# Interface changes in a minibinder against a Weissella methyltransferase

The starting design is a 70-residue, three-helix minibinder with no well-defined position on its target, the methylated-DNA--[protein]-cysteine S-methyltransferase of Weissella. Nothing was assayed; all structures and binding effects are computed predictions.

Target: MDRLYYDVVSVADAELIIASTDQGLAFVGSPNAGLEEIQKFYPTYELVQDSGLNKSVSQRLNSYFQGQNVLEEIQCDIHGTDFQESVWSALRNVPYGTTQTYQQIADAIGKPKAARAVGTAIGRNPVLMVVPCHRIVSKNKGGSGYRGGLEMKKRLLELER

Starting binder: SPHPHSREEVDAAKRLLRERLEAARGDVDRALAAFRRFMREARRAGFTEEQLEEFRDAFRAYLEEQERRQ

Here is the predicted structure of the unmutated complex.
Amino acid sequence: MDRLYYDVVSVADAELIIASTDQGLAFVGSPNAGLEEIQKFYPTYELVQDSGLNKSVSQRLNSYFQGQNVLEEIQCDIHGTDFQESVWSALRNVPYGTTQTYQQIADAIGKPKAARAVGTAIGRNPVLMVVPCHRIVSKNKGGSGYRGGLEMKKRLLELER
Amino acid sequence: SPHPHSREEVDAAKRLLRERLEAARGDVDRALAAFRRFMREARRAGFTEEQLEEFRDAFRAYLEEQERRQ
């Protein structure tokens, strides 16, 4: 049975569940969500609490919420369809403190007619903040979602200014 | 599938892991990178999931020791 090693990180008056495999960070959860959110992404994994395997990520998340740009080096171990992985990879190229549109991500992955599908893939990002889907905004200011909630999205964008 | 590794082979692998972790000189990110590389090698070498858990325990012990050294 595959295992995920999780821990709880307290940041910005919220608790985040994070989880890793032996190969990298696999999950960063919504603020104050329970372990059931992990099960939606990893329904067949055994969840084992282990702060040691998550210590570097926990420390970096705390520093990030203090205004430091320290998430870019974190190695992730996430898997999806080829399309999803191309989108998530493109998200990691969006610089700290900047934003892009869904269309710009679609263009960047060579699929300019796929902006709606890009939005769906962004909504299924398993690793919030480290894969920075909060940096993607709609041209029309409305309709931009964020799995972590719109208040957290606004906070992250203000934090990175 | 290869025959499961012996106790002697697991113990030798744990010593090798410890040597690589100590080469990180207390840098948690370098230690983690070394651990992840070691685990990929161990999976390719056919260590069982139970034996891989022994390597995770060794890594956790190393991290606890690093905290005490600070």
């Amino acid at each position: 049975m595959d295992r995920l090693y999780y821990d709880v990180v307290s940041v910005a008056d919220a608790e985040l569940i994070i989880a890793s495999t032996d190969q990298g960070l696999a999950f960063v959860g919504s603020p104050n969500a329970g372990l059931e959110e992990i099960q939606k992404f990893y329904p067949t994994y055994e969840l084992v609490q282990d702060s040691g395997l998550n210590k570097s990520v926990s420390q970096r998340l705390n520093s990030y919420f203090q205004g430091q740009n320290v998430l870019e080096e974190i190695q992730c171990d996430i898997h999806g369809t080829d399309f999803q992985e191309s989108v998530w990879s493109a998200l990691r190229n969006v610089p700290y403190g900047t934003t892009q549109t869904y269309q710009q991500i679609a263009d960047a992955i060579g699929k300019p007619k796929a902006a709606r599908a890009v939005g769906t893939a962004i909504g299924r990002n398993p690793v919030l903040m480290v894969v920075p889907c909060h940096r993607i905004v709609s041209k029309n200011k409305g309709g931009s979602g964020y799995r972590g909630g719109l208040e957290m999205k606004k906070r992250l964008l203000e934090l990175e200014r | 599938s290869p025959h499961p590794h012996s106790r002697e082979e697991v113990d030798a692998a744990k010593r090798l892991l410890r040597e690589r972790l100590e080469a990180a000189r207390g840098d948690v990110d370098r230690a983690l990178a070394a651990f992840r590389r070691f685990m990929r090698e161990a999976r390719r070498a056919g260590f069982t999931e139970e034996q891989l858990e022994e390597f995770r325990d060794a890594f956790r012990a190393y991290l606890e020791e690093q905290e005490r050294r600070q």

Each mutant is compared with its parent, the best design so far. Residues belong to the binder unless identified as the target's.

## Helices 2 and 3

Glu53Leu/Arg56Glu changes two helix 3 residues with no assignable partners. The outcome is a predicted loss of binding. The mutant also lacks a reliable pose, so contacts cannot explain it.

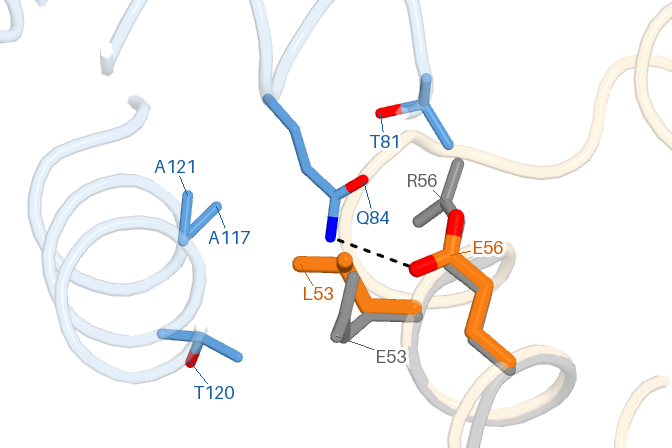
Glu53Leu/Arg56Glu (old side chains gray, new orange) with target Thr81, Gln84 and Thr120 (blue). Here and below, any dashes link polar atoms that lie close in one sampled model; some don't hold up in repeat predictions, and the text doesn't count them.

Asp29Ile/Phe35Tyr/Arg60Thr removes two charges from the unplaced parent and adds a ring hydroxyl. The computed consequence for complex formation is a loss, with no settled interface to interpret.

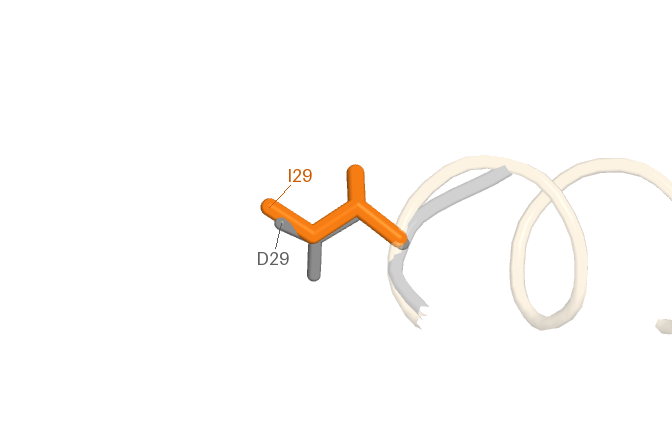
Close-up of Asp29Ile.

Arg36Thr/Arg56Tyr/Arg60Tyr replaces three arginines with neutral residues. The verdict is reduced predicted binding, and placement remains uncertain.

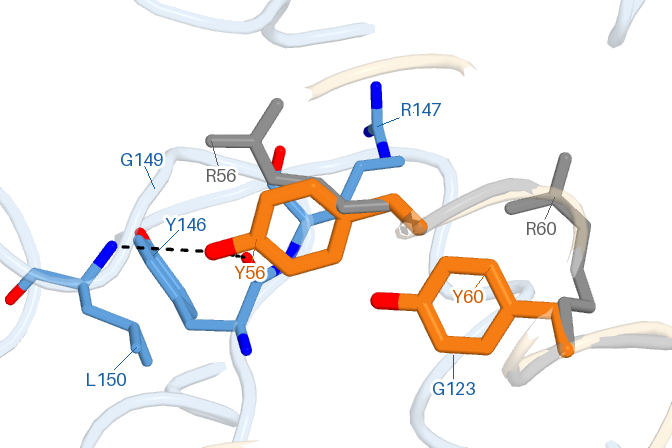
Arg56Tyr/Arg60Tyr with target Tyr146, Arg147 and Leu150.

Asp29Pro/Met39Ala introduces a proline and shortens a side chain in helix 2. The outcome is a loss of modelled binding, again without dependable contacts.

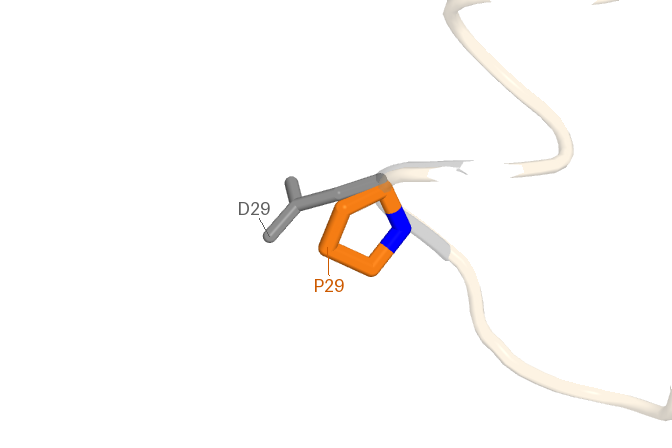
Close-up of Asp29Pro.

Arg36Asn/Arg56Leu/Arg60Glu trades three positive side chains for a polar, a hydrophobic and an acidic one. Complex formation is predicted to suffer. No clear pose emerges, and the starting design remains the parent.

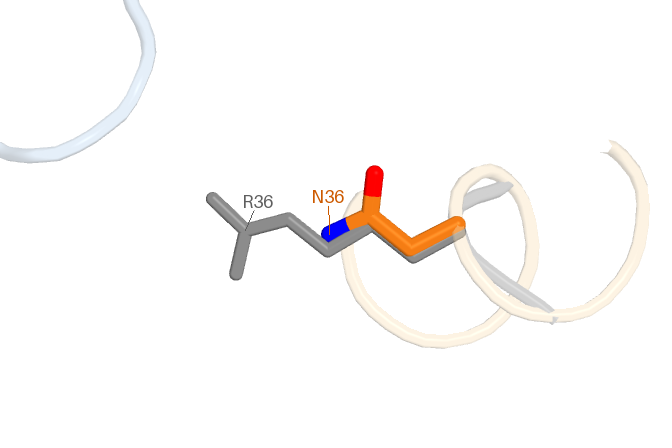
Close-up of Arg36Asn.

Arg36Ile/Met39Ser/Glu67Asp shortens three side chains with no established contacts. The verdict is improved predicted binding, and this mutant becomes the parent. It adopts a defined pose: Ile36 rests against target Gln23 and Gln75, Ser39 meets target Asp22, and Asp67 forms a salt bridge with target Lys55. Smaller side chains may let helix 2 approach the target's loop, although no single change can be credited.

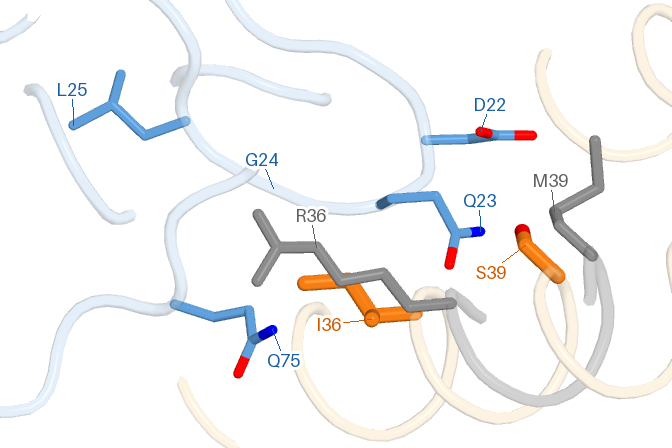
Arg36Ile/Met39Ser with target Asp22, Gln23 and Gln75.

## The surface around target Asp22, Leu53 and Ser56

Phe35Trp/Glu53Pro/Arg60Pro alters three contacting residues. Phe35 lies against target Asp22 and Leu53, Glu53 pairs with target Arg3 and hydrogen-bonds to target Tyr5, and Arg60 pairs with target Asp50. The outcome is a large predicted loss of binding. The pose becomes uncertain, plausibly because the prolines remove two salt bridges and distort helix 3.

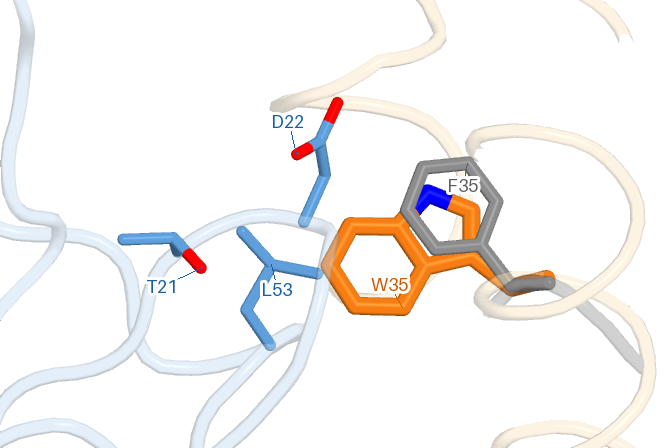
Phe35Trp with target Thr21, Asp22 and Leu53.

Arg40Tyr/Arg56Lys replaces Arg40, which grazes target Gln23 and Gln75, and Arg56, which lies against target Tyr5, hydrogen-bonds to it and pairs with target Asp22. Computed complex formation falls sharply, leaving no reliable pose. Lysine keeps the charge but may not engage both partners as arginine's broad guanidinium group does; the tyrosine could also contribute.

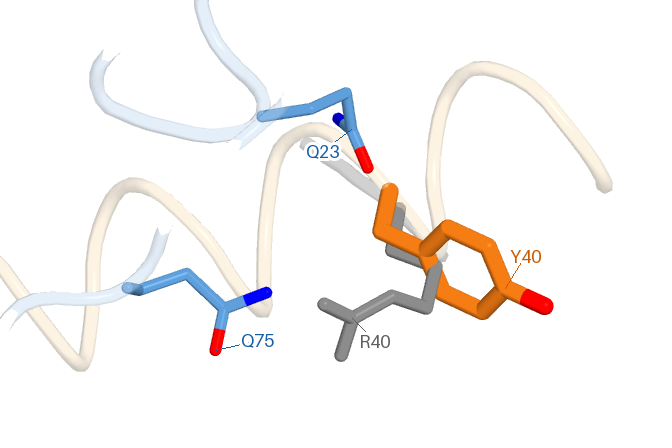
Arg40Tyr with target Gln23 and Gln75.

Asp29Thr/Leu32Tyr/Leu52His affects Asp29, which hydrogen-bonds to target Ser56 and pairs with target Arg60, and Leu32, which touches the same serine. Leu52 has no steady partner. The verdict is greatly reduced predicted binding. Placement is unresolved, perhaps reflecting the missing charge and extra bulk near target Ser56.

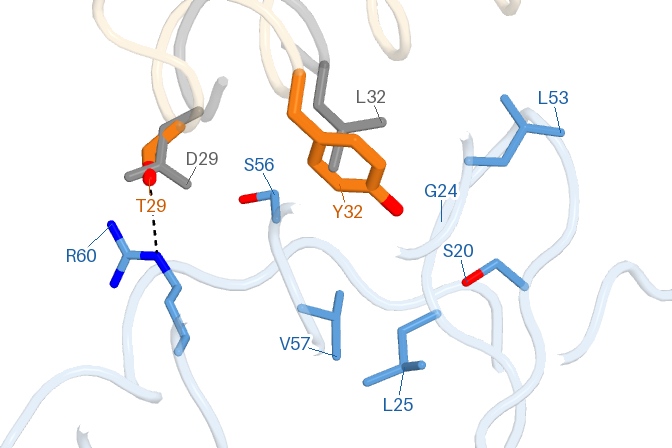
Asp29Thr/Leu32Tyr with target Leu53, Ser56 and Arg60.

Ala24Ser/Leu32Met/Phe35Leu changes noncontacting Ala24, Leu32 beside target Ser56, and Phe35 beside target Asp22 and Leu53. The outcome is a large predicted gain in binding, and all three changes are carried forward. Met32 reaches target Leu53, while Leu35 stays against target Asp22. Elsewhere, Ile36 gains a backbone hydrogen bond with target Gln23, and Arg56 and Arg60 settle against target Asp22 and Asp50, respectively. A flexible methionine and a smaller leucine may together let both helices sit closer.

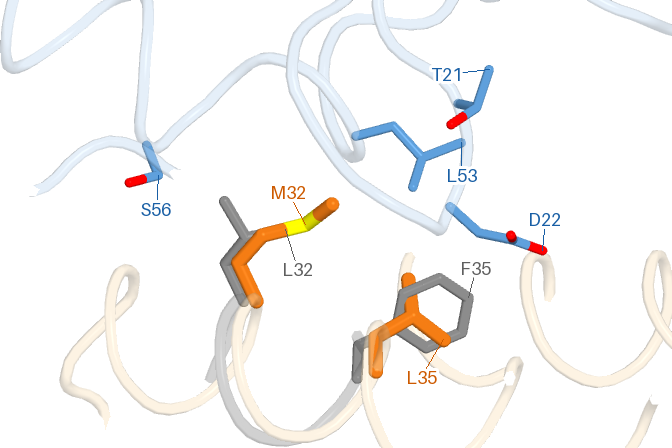
Leu32Met/Phe35Leu with target Thr21, Asp22, Leu53 and Ser56.

## Salt bridges and neighboring packing

Arg43Lys/Leu63Gln changes an arginine paired with target Asp22 and a leucine covering target Gly52. The modelled consequence for complex formation is a large loss. Lys43 keeps the salt bridge, but Gln63 only brushes target Gly52 and Lys55, and Ile36 loses its backbone hydrogen bond. Looser packing is a plausible cause.

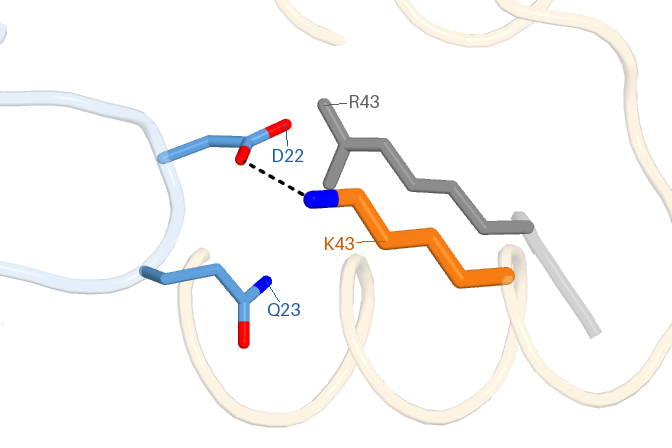
Arg43Lys with target Asp22 and Gln23.

Asp29Glu/Arg56Glu lengthens the acid facing target Ser56 and Arg60 and reverses the charge facing target Tyr5 and Asp22. The verdict is much weaker predicted binding. No clear pose survives, and repulsion between Glu56 and target Asp22 is a likely contributor.

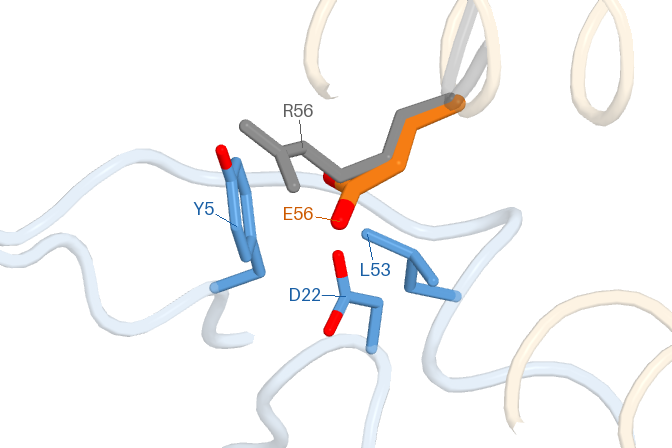
Arg56Glu with target Tyr5, Asp22 and Leu53.

Val28Leu/Arg40Trp/Glu53Asn alters Val28, which rests on target Lys55 and Ser56; Arg40, now hydrogen-bonded to target Gln23; and Glu53, the partner of target Arg3 and Tyr5. The outcome is a large loss of computed binding. The binder has no settled position, possibly owing to added bulk and a missing salt bridge.

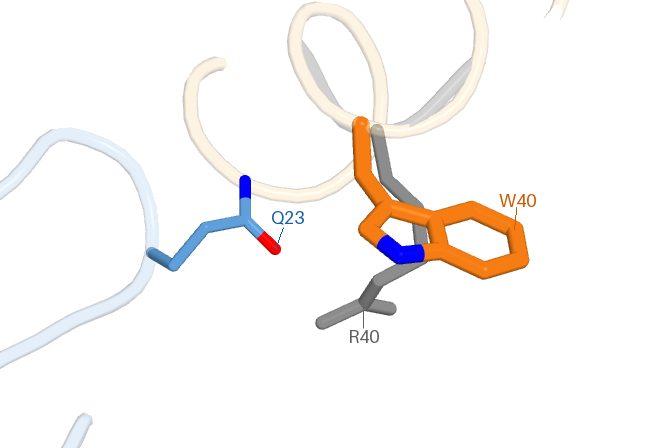
Arg40Trp with target Gln23.

Arg40Ser/Arg56Pro/Phe59Arg replaces the arginines contacting target Gln23, Tyr5 and Asp22, plus the ring covering target Leu53. Predicted complex formation drops steeply, and the pose is undefined. Proline probably disturbs helix 3, while a charge at position 59 would poorly suit a hydrophobic partner.

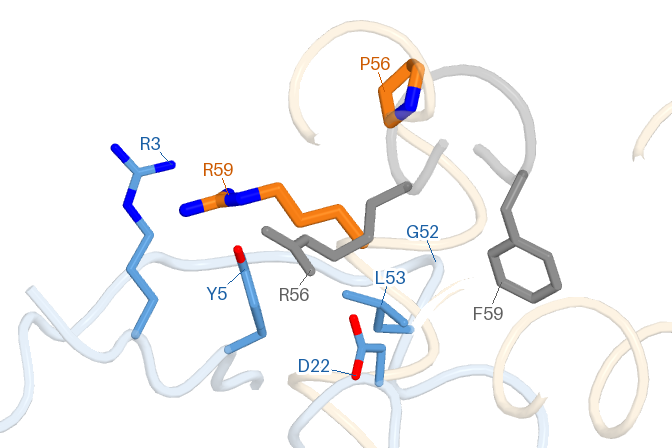
Arg56Pro/Phe59Arg with target Tyr5, Asp22 and Leu53.

Met32Asp/Ser39Lys/Glu53Tyr changes Met32 on target Leu53, Ser39 on target Asp22, and Glu53 at target Arg3 and Tyr5. The verdict is greatly reduced modelled binding, without a dependable pose. Possible causes include charge beside the target's leucine, crowding at position 39 and loss of the Glu53 salt bridge.

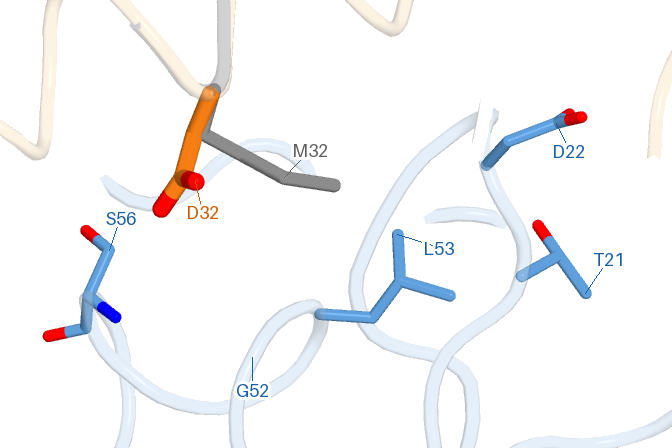
Met32Asp with target Thr21, Leu53 and Ser56.

## Helix 2 and the outlying positions

Ala33Gln/Glu41Asp changes two residues without steady target contacts. The outcome is a predicted gain in binding, making this mutant the parent. Gln33 lightly touches target Gln75, Asp41 has no persistent partner, and Arg40 loses its hydrogen bond to target Gln23. These contacts do not readily explain the gain.

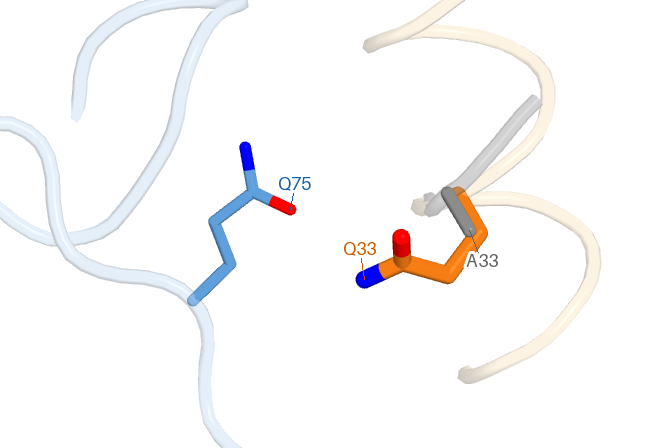
Ala33Gln with target Gln75.

Met32Asn/Ile36Tyr replaces Met32, which now only skims target Thr21, Leu53 and Ser56, and Ile36, which sits on target Gln23 and Gln75. The computed consequence for complex formation is a loss. Asn32 rests against target Ser56, while Tyr36 keeps the isoleucine's contacts and adds target Asp22 and Gly24. Burying more polar groups may cost more than the wider contact returns.

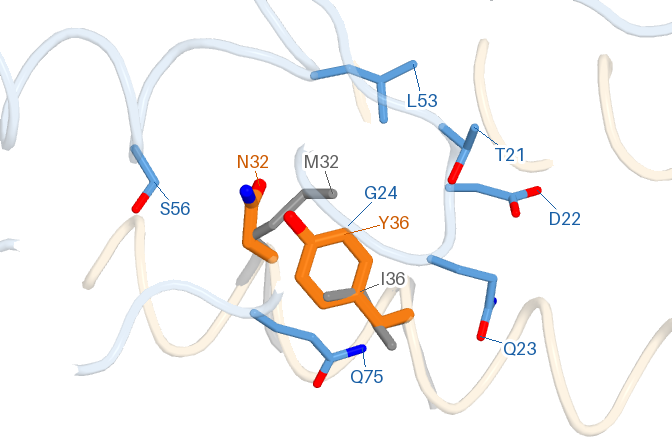
Met32Asn/Ile36Tyr with target Asp22, Gln23, Ser56 and Gln75.

Ser1Asn/Glu19Ala/Glu50Ala changes the first residue and acids in helices 1 and 3, none steadily touching the target. The verdict is reduced predicted binding. The replacements make no lasting contacts either, leaving the result unexplained.

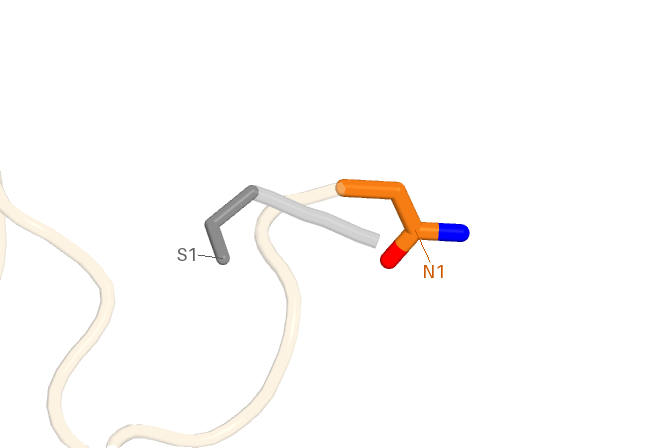
Close-up of Ser1Asn.

Asp29Leu/Ser39Asn/Arg43Gln changes the partner of target Ser56 and Arg60 and two residues contacting target Asp22. The outcome is a large predicted loss of binding. The pose is no longer reliable, probably because salt bridges disappear near both ends of helix 2.

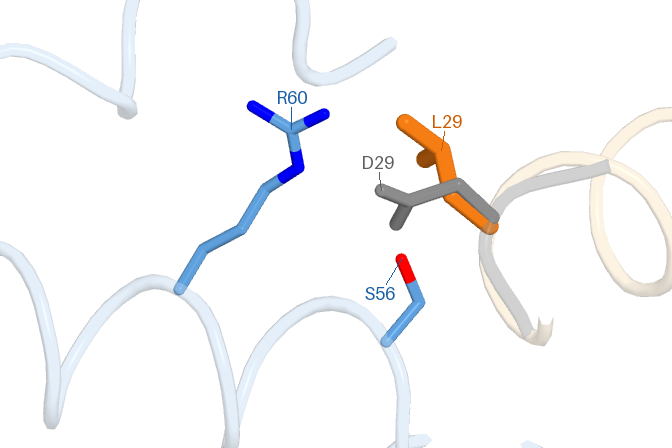
Asp29Leu with target Ser56 and Arg60.

## The whole interface

The best design combines Arg36Ile/Met39Ser/Glu67Asp, Ala24Ser/Leu32Met/Phe35Leu and Ala33Gln/Glu41Asp. It is predicted to bind far better than the starting design, through a confidently modelled interface.

Final binder: SPHPHSREEVDAAKRLLRERLEASRGDVDRAMQALIRFSRDARRAGFTEEQLEEFRDAFRAYLEEQDRRQ

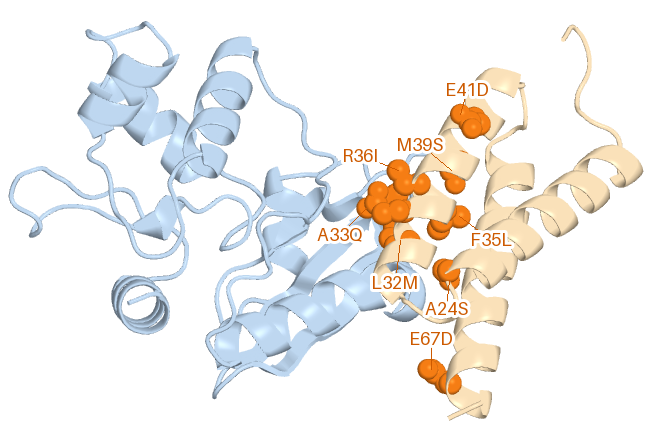
The final complex, with the target pale blue, the binder pale orange and side chains that differ from the start as orange spheres.

The predictions favor two helices whose charges complement the target's. Acidic Asp29, Glu53 and Asp67 meet target Arg60, Arg3 and Lys55, respectively. Binder Arg43 and Arg56 share target Asp22, and binder Arg60 pairs with target Asp50. Hydrogen bonds link Asp29 to target Ser56, and both Glu53 and Arg56 to target Tyr5.

Among these polar contacts, the models favor hydrophobic packing: Val28 on target Lys55 and Ser56, Phe59 on target Leu53, and Leu63 on target Gly52 and Lys55. Near the target's Asp22–Gln23 loop, they favor Ile36 with its backbone hydrogen bond and a small Ser39, alongside moderately sized nonpolar residues at positions 32 and 35.

Because changes were made in groups, these individual preferences are inferences. The predictions argue against prolines in helix 3, removing or reversing paired charges, polar replacements at positions 32, 59 and 63, and larger aromatic rings along the contacting face of helix 2.